The target is a sigma 54 modulation/S30EA-like ribosomal protein from Umezawaea, possibly a single domain of it. The starting design is a 93-residue minibinder that has no well-defined position on the target. Every structure and every effect described here comes from computer prediction, and none from measurement.

Target sequence: MRHAGQNVIENVQVSLTSKVPGNARDYAVAKIAPLARYAPGSVDLAAVRLTTTAGRRARPLVVAHARLTVNGAGLNAEVTASTYTEAIDQLHDRMRDLLLKSHD

Starting design: MKVKFQIPKEQLKNTQRLVSELLDLADKRGLDIEVTFTVKARKGGVADVEIEVEGASPNADPEEVKRKILEYAANPSDVEKVADEILDILQGQ

Predicted complex (target, then binder):
Amino acid sequence: MRHAGQNVIENVQVSLTSKVPGNARDYAVAKIAPLARYAPGSVDLAAVRLTTTAGRRARPLVVAHARLTVNGAGLNAEVTASTYTEAIDQLHDRMRDLLLKSHD
Amino acid sequence: MKVKFQIPKEQLKNTQRLVSELLDLADKRGLDIEVTFTVKARKGGVADVEIEVEGASPNADPEEVKRKILEYAANPSDVEKVADEILDILQGQ
Repeated sequence: MRHAGQNVIENVQVSLTSKVPGNARDYAVAKIAPLARYAPGSVDLAAVRLTTTAGRRARPLVVAHARLTVNGAGLNAEVTASTYTEAIDQLHDRMRDLLLKSHD
Repeated sequence: MKVKFQIPKEQLKNTQRLVSELLDLADKRGLDIEVTFTVKARKGGVADVEIEVEGASPNADPEEVKRKILEYAANPSDVEKVADEILDILQGQ
């Protein structure tokens, strides 16, 4: 019997390069772990990676990628934004939409 | 390099702060490292923690890094000093 009341993702992996402020991890966990509530099953792993687009002529941008493993199947999204908070917020919204759509 | 350990959940904030300082100091040194911090919450008030560092010297001793992290997590001190010491180890010193 699947536990329908999973409130947070228990197994969270966050990867940061040294060019991303270290405080970004706490923000990523806070925004991504609650996505469990939108999943059609248990989320076995959430993996989030934050990098920058080094070497661009424009100001550096933050690239945020997430992979959620739901009942053994992967859902992925990637966003690019000017700050890590904006990138993570957009990533959260994208993953939520993907999770809700996976019910269909 | 990869280190694994289990700590009380109340020590997670200390570990997170140390890794955050480590990344900030690595940036100040001009070092390109990537830290993967995996936390799995367990029943009984503990968490499984895995920290993987890409970009560490092959001479870096993972057991020494683990020891310093565990010592800080249990009894926080000067976070900048501990992070500097860990970076020295990661660079093979």

All swaps are in the binder, and each new design is built from the best design so far and compared with it.

Q: What happens with D27N in the first helix, L31I in the following loop and F37L in the second strand?

A: The design scores above the start, and all three swaps are kept. The binder now has a defined position: its N27 hydrogen-bonds to the backbone of target S18, its I31 backbone bonds to that same serine, and its L37 pairs backbone to backbone with target V14. No one swap can be given the credit.

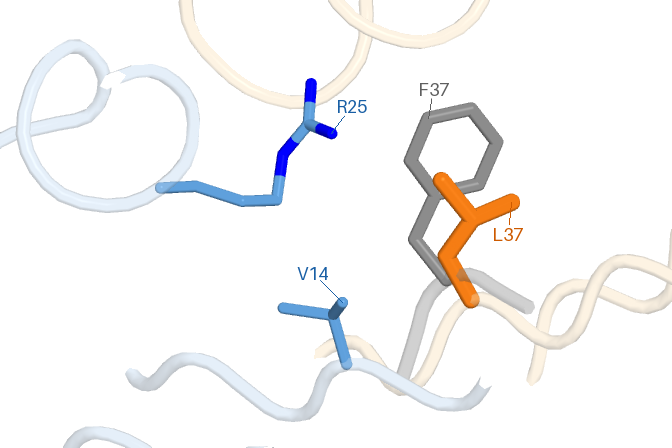
F37L beside target V14 and R25, with the old side chain gray, the new one orange and the target's residues blue. These views use one predicted model apiece and draw its polar contacts as dashes; the text goes by what most predictions agree on, which may be fewer bonds.

Q: How do K40N and A41K, further along the strand, fare?

A: They score above the best design so far and are carried forward. Both positions only graze target E10 or N11, before and after, so local contacts explain little. Elsewhere, binder D24 gains a hydrogen bond to the target G22 backbone, and binder E34 and L37 settle against target L16 and R25. Binder N27 loses its bond to target S18, and binder V39 its pairing with target V12.

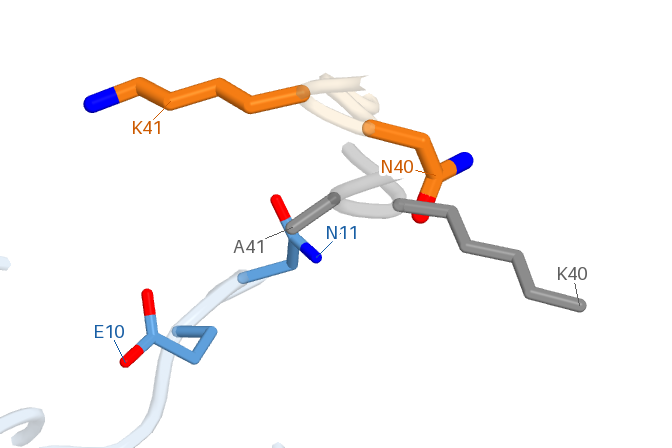
K40N and A41K with target E10 and N11.

Q: What about E34Q and V35A, at the start of the strand?

A: This pair scores far below, with no reliable placement on the target. Binder E34 lies against target L16 and T17 and forms a salt bridge with R49, which neutral glutamine cannot make. Binder V35 pairs with the target L16 backbone, and alanine favors strands less than valine does. Either change could be responsible.

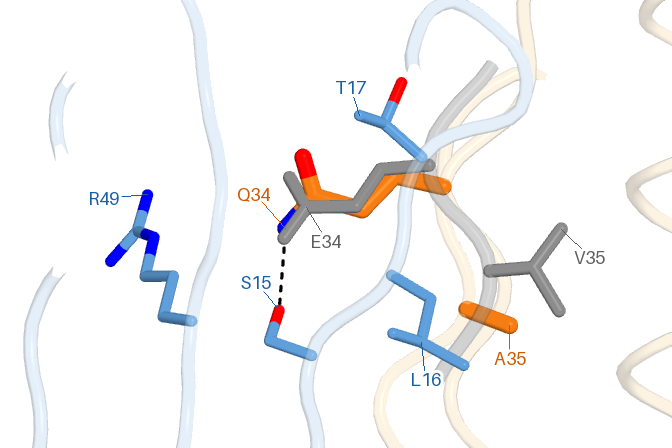
E34Q and V35A with target S15, L16, T17 and R49.

Q: What comes of S20P and N27I in the helix, with V35L in the strand?

A: The result scores far below, and its position becomes uncertain. Binder S20 and N27 originally rest on target G22 and S18, while V35 pairs with target L16. Proline tends to disrupt helices, isoleucine removes a polar group, and leucine suits strands less than valine, but these effects cannot be separated.

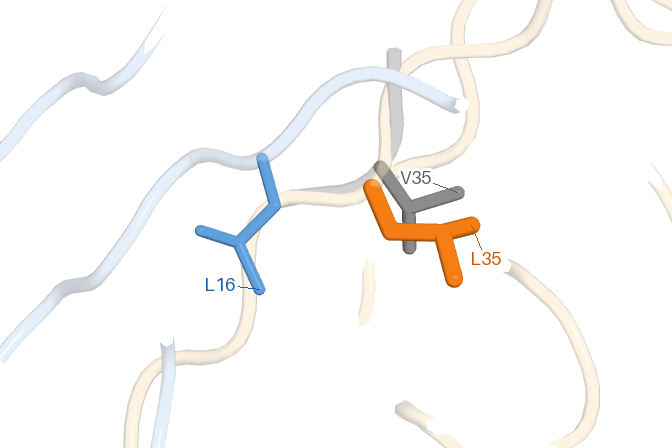
V35L with target L16.

Q: What does I33N do in the loop?

A: It scores far below the best design so far, and the binder no longer docks convincingly. Binder I33 bonds to target S18 through its backbone, which asparagine could also do. The isoleucine side chain may therefore matter indirectly, by holding the loop in shape.

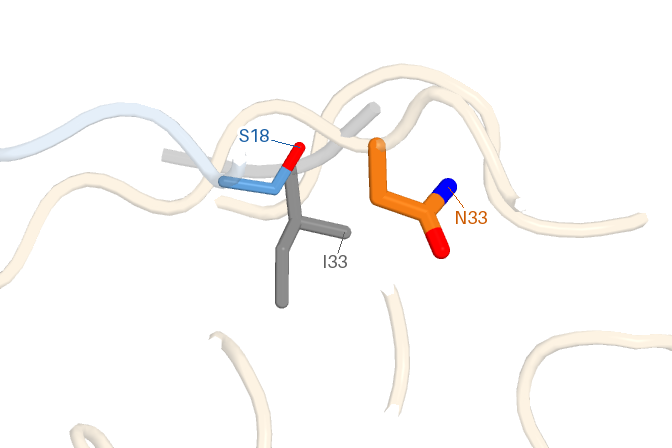
I33N with target S18.

Q: How does D24N in the helix compare?

A: It scores below. Asparagine keeps the aspartate's hydrogen bond to the target G22 backbone, and binder S20 and N27 gain bonds to the backbones of target G22 and S18. The contacts do not explain the drop, though the lost negative charge may play a part.

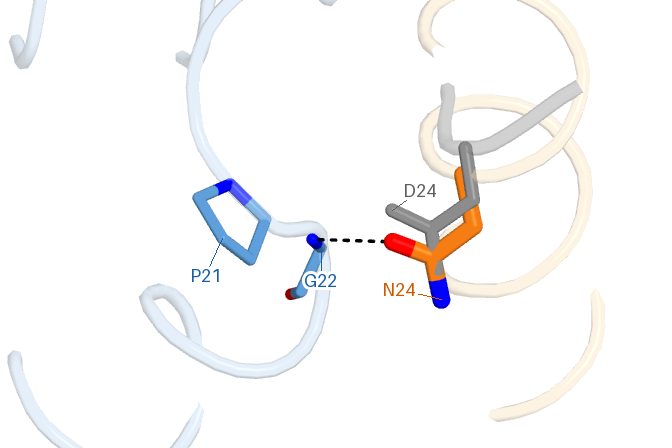
D24N with target P21 and G22.

Q: What follows from L23N in the helix, plus L37F and V39T in the strand?

A: Together they score far below, leaving no dependable arrangement. Binder L23 nestles against target L16, S18 and G22, a contact that polar asparagine may suit poorly. Binder L37 pairs with target V14 and leans on R25, where phenylalanine adds bulk, while V39 only brushes target N11 and R25. No individual swap can be blamed.

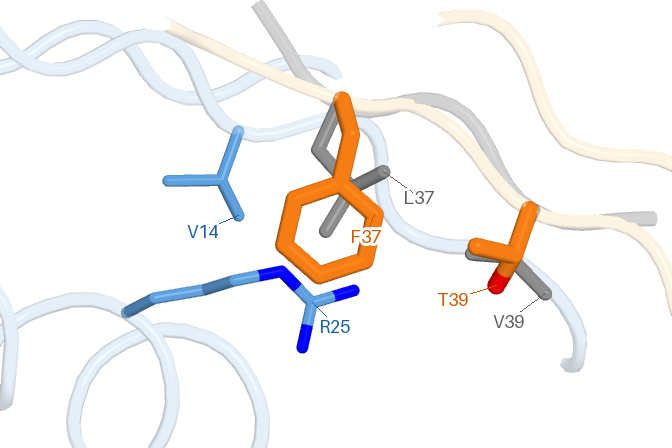
L37F and V39T laid onto the earlier design's pose, with target V14 and R25.

Q: And A26H, also in the helix?

A: The design scores far below and cannot be placed with confidence. Binder A26 makes only glancing contact with target S18. A histidine ring may need more room than this spot offers, or may disturb the binder's own fold.

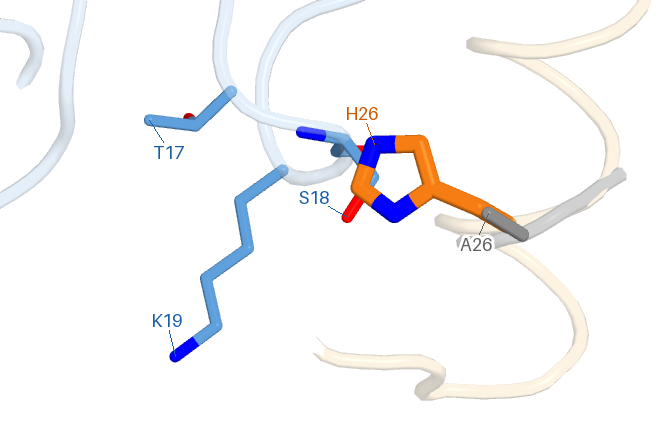
A26H laid onto the earlier design's pose, with target T17, S18 and K19.

Q: What is the effect of I33F in the loop, with E34D and K41E in the strand?

A: This combination scores far below, with its docking unresolved. Phenylalanine enlarges the residue whose backbone holds target S18. Aspartate keeps the charge of binder E34 but may fall short of target R49, and K41E reverses a charge that skims target N11. Any of these could contribute.

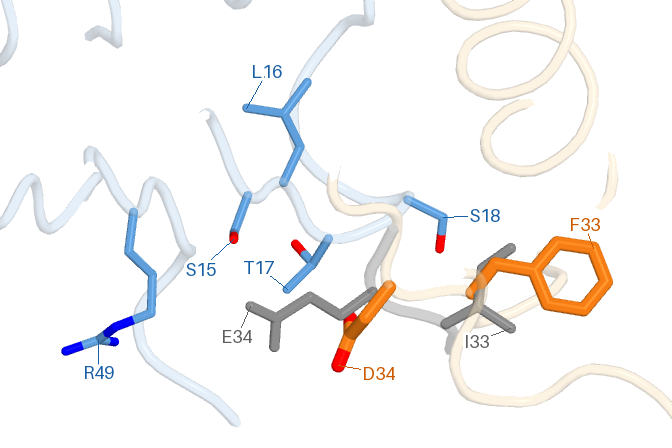
E34D and I33F with target S15 through S18 and R49.

Q: Where does N27E in the helix leave the design?

A: It scores far below, without a settled position. Binder N27 sits against target S18, and the longer, charged glutamate may fit poorly so close to the target's loop.

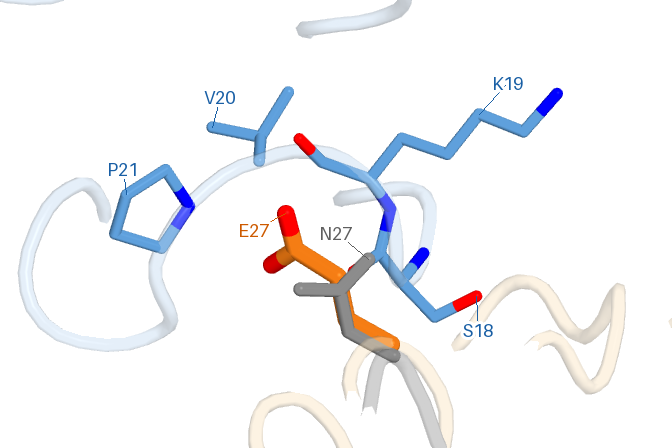
N27E laid onto the earlier design's pose, with target S18, K19, V20 and P21.

Q: What does V35I do in the strand?

A: It scores about level with the best design so far and is not kept. Backbone pairing with target L16 persists, and binder N40 adds a hydrogen bond to target N11. Isoleucine and valine both branch next to the backbone and favor strands, which probably makes them interchangeable here.

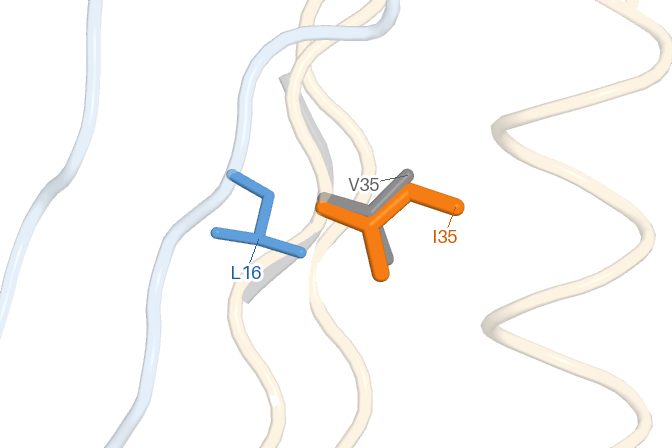
V35I with target L16.

Q: How does the loop swap I33F fare alone?

A: By itself it scores far below, and the binder loses its defined placement. Both I33N and I33F leave the backbone groups that bond to target S18 available, so isoleucine's shape, as well as its hydrophobicity, seems to count in this loop.

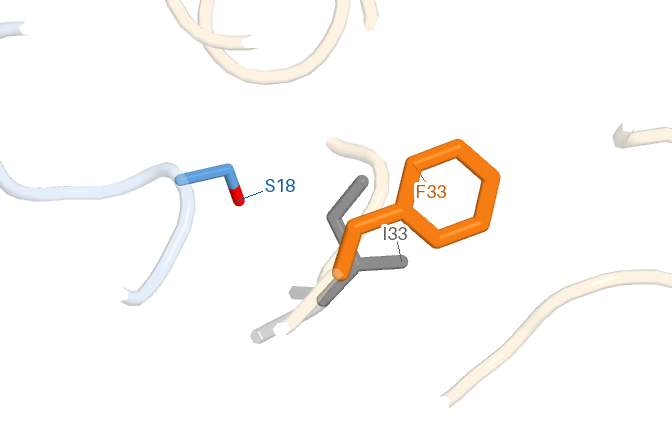
I33F with target S18.

Q: What about the strand swap V39T alone?

A: This design scores far above and becomes the best design so far. Where valine only brushes target N11 and R25, threonine hydrogen-bonds to R25 and pairs with the target V12 backbone. Binder T38 and N40 now rest against target Q13 and N11, and binder K41 pairs with the target E10 backbone.

Threonine keeps valine's branched shape while adding a hydroxyl, which plausibly anchors this end of the strand. Its earlier appearance with L23N and L37F shows how a group of swaps can hide a useful one.

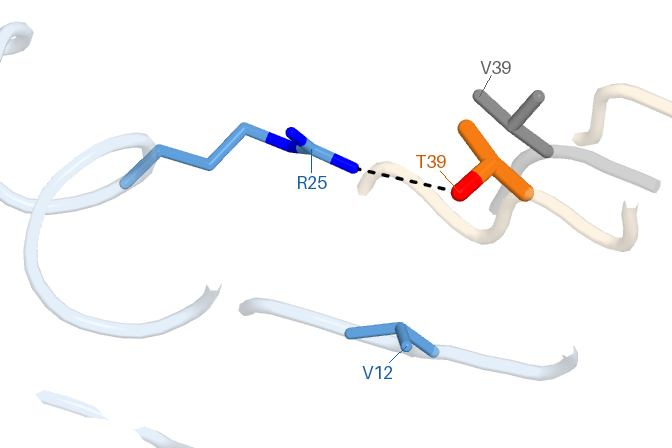
V39T with target V12 and R25.

Q: What happens with L37I and T39M in the strand?

A: The pair scores far below. Binder I37 still pairs with target V14 but gives up leucine's contact with R25. Methionine has no hydroxyl, only grazes target R25 and loses the V12 pairing. The contacts of binder L23 with target G22 and T38 with target Q13 also go, as does K41's pairing with target E10. This fits an anchoring role for threonine, although L37I may share the blame.

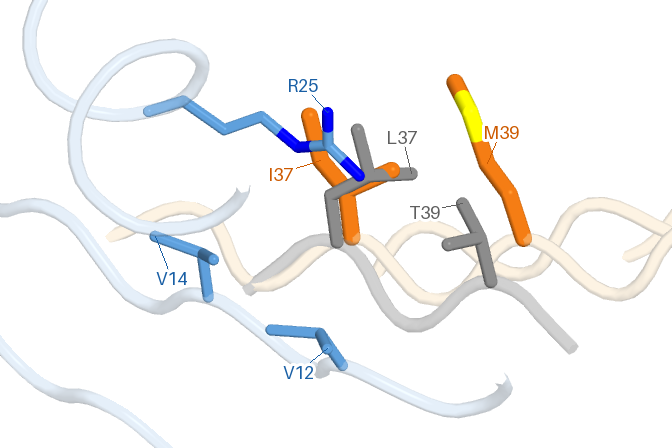
L37I and T39M with target V12, V14 and R25.

Q: How does the binder respond to D32A in the loop and E34Q in the strand?

A: It scores far below, and no clear docking remains. Binder D32 forms a salt bridge with target K19, while E34 forms one with target R49 and lies against T17. Both negative charges disappear at once, so their separate worth is unknown.

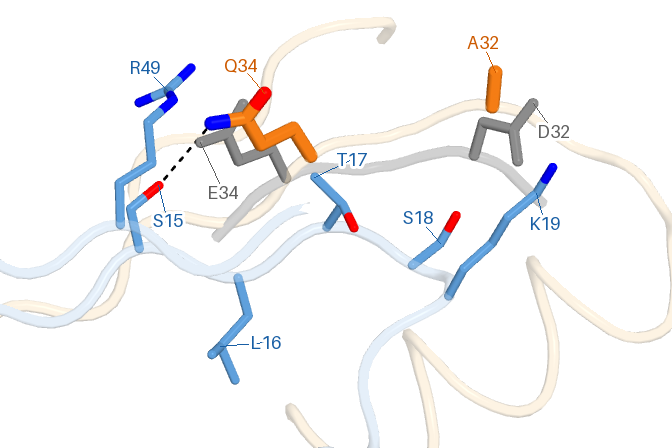
E34Q and D32A with target S15 through K19 and R49.

Q: What results from I31Y in the loop, with E34N and N40S in the strand?

A: These score far below, again without a trustworthy position. Tyrosine adds bulk where the binder backbone bonds to target S18, asparagine cannot keep the salt bridge to target R49, and serine shortens a side chain resting on target N11. Every design that replaces binder E34 has done badly, but each also carries other swaps.

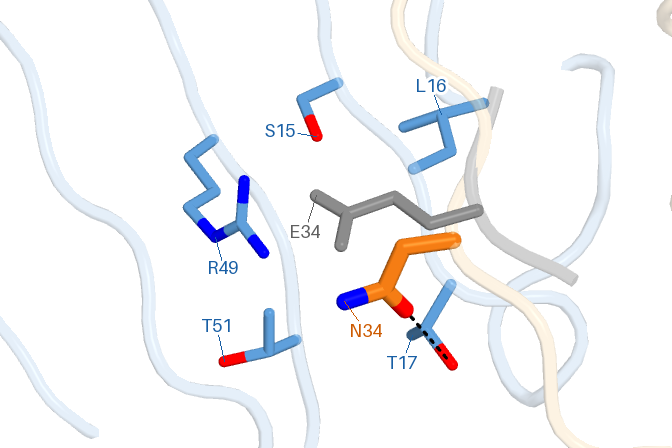
E34N with target S15, L16, T17, R49 and T51.

Q: What does Q16S change in the helix?

A: It scores above the best design so far and is carried forward. Glutamine lies against target R25, whereas serine hydrogen-bonds to target D26. A short side chain with a hydroxyl appears well matched to that carboxylate.

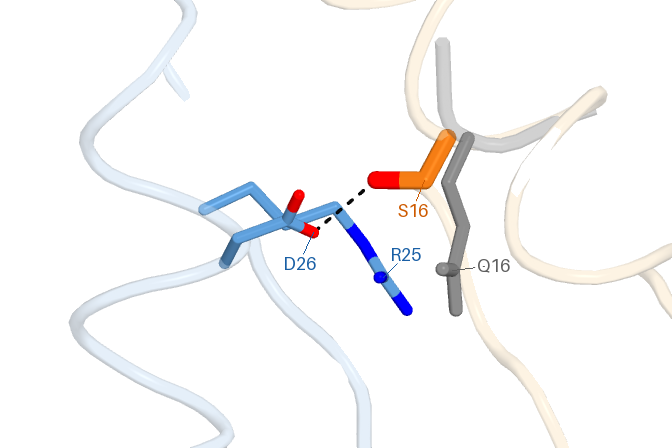
Q16S with target R25 and D26.

Q: How does N27L in the helix turn out?

A: The swap scores far below. Leucine extends asparagine's contact with target S18 to K19 and P21, but binder S20 loses its hydrogen bonds to target N23, and binder K41 no longer rests against target E10. Leucine may nudge the helix out of place, so that touching more of the target comes at a cost elsewhere.

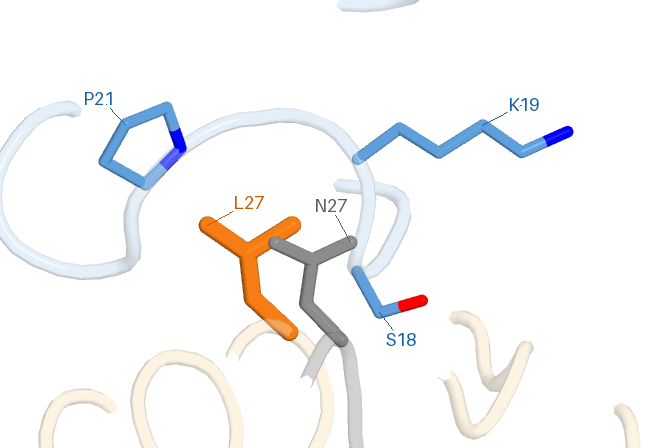
N27L with target S18, K19 and P21.

Q: What do I31A, D32V and I33F do together in the loop?

A: The design scores below. Binder positions 31 and 33 keep their backbone bonds to target S18, and position 32 just skims target S18 and K19 with either side chain. The contacts do not explain the loss. Phenylalanine at 33 is compatible with a defined position here, so its effect seems to depend on the surrounding sequence.

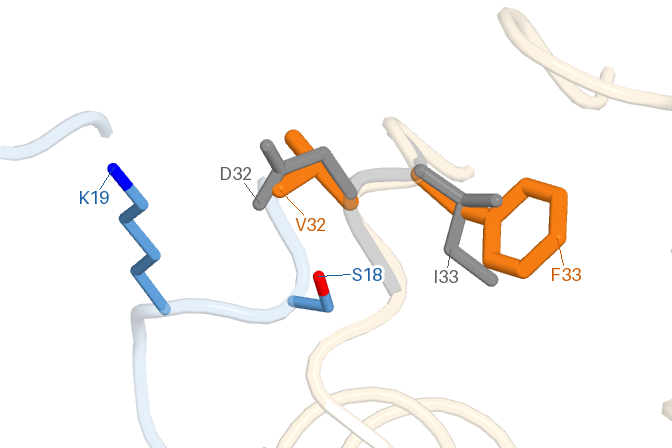
I33F and D32V with target S18 and K19.

The best design overall carries Q16S, D27N, L31I, F37L, V39T, K40N and A41K. It scores far above the start and has a confidently predicted interface.

Final design: MKVKFQIPKEQLKNTSRLVSELLDLANKRGIDIEVTLTTNKRKGGVADVEIEVEGASPNADPEEVKRKILEYAANPSDVEKVADEILDILQGQ

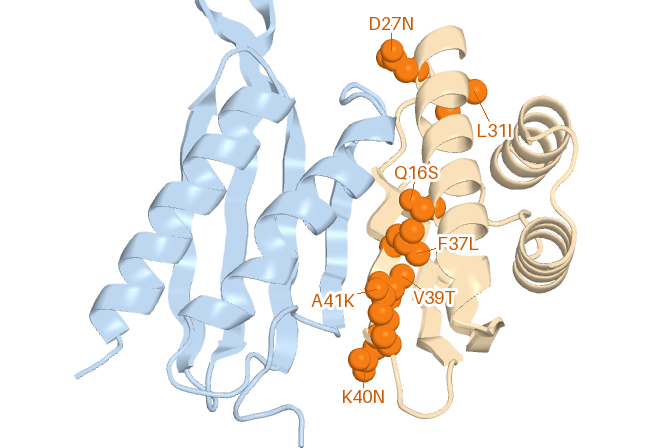
The final complex, with the target pale blue, the binder pale orange and the side chains that differ from the start as orange spheres.

The predictions favor a binder that lays a strand alongside the target's own. Binder positions 33, 35, 37, 39 and 41 pair with the backbones of target S18, L16, V14, V12 and E10. The favored side chains are isoleucine at 33, valine or isoleucine at 35 and, most clearly, threonine at 39, whose hydroxyl reaches target R25. Leucine at 37, against target R25, and glutamate at 34, bridging to target R49, also look worth keeping, although neither is changed alone. Binder T36 and T38 add hydrogen bonds to target S15 and Q13.

In the helix, the predictions favor serine at 16 for target D26, aspartate at 24 for the target G22 backbone, small alanine at 26 and asparagine at 27 beside target S18. Binder S20 hydrogen-bonds to target G22 and N23, and binder L23 supplies hydrophobic contact with target L16. The single swaps they disfavor are asparagine at 24, histidine at 26, glutamate or leucine at 27, and asparagine or phenylalanine at 33.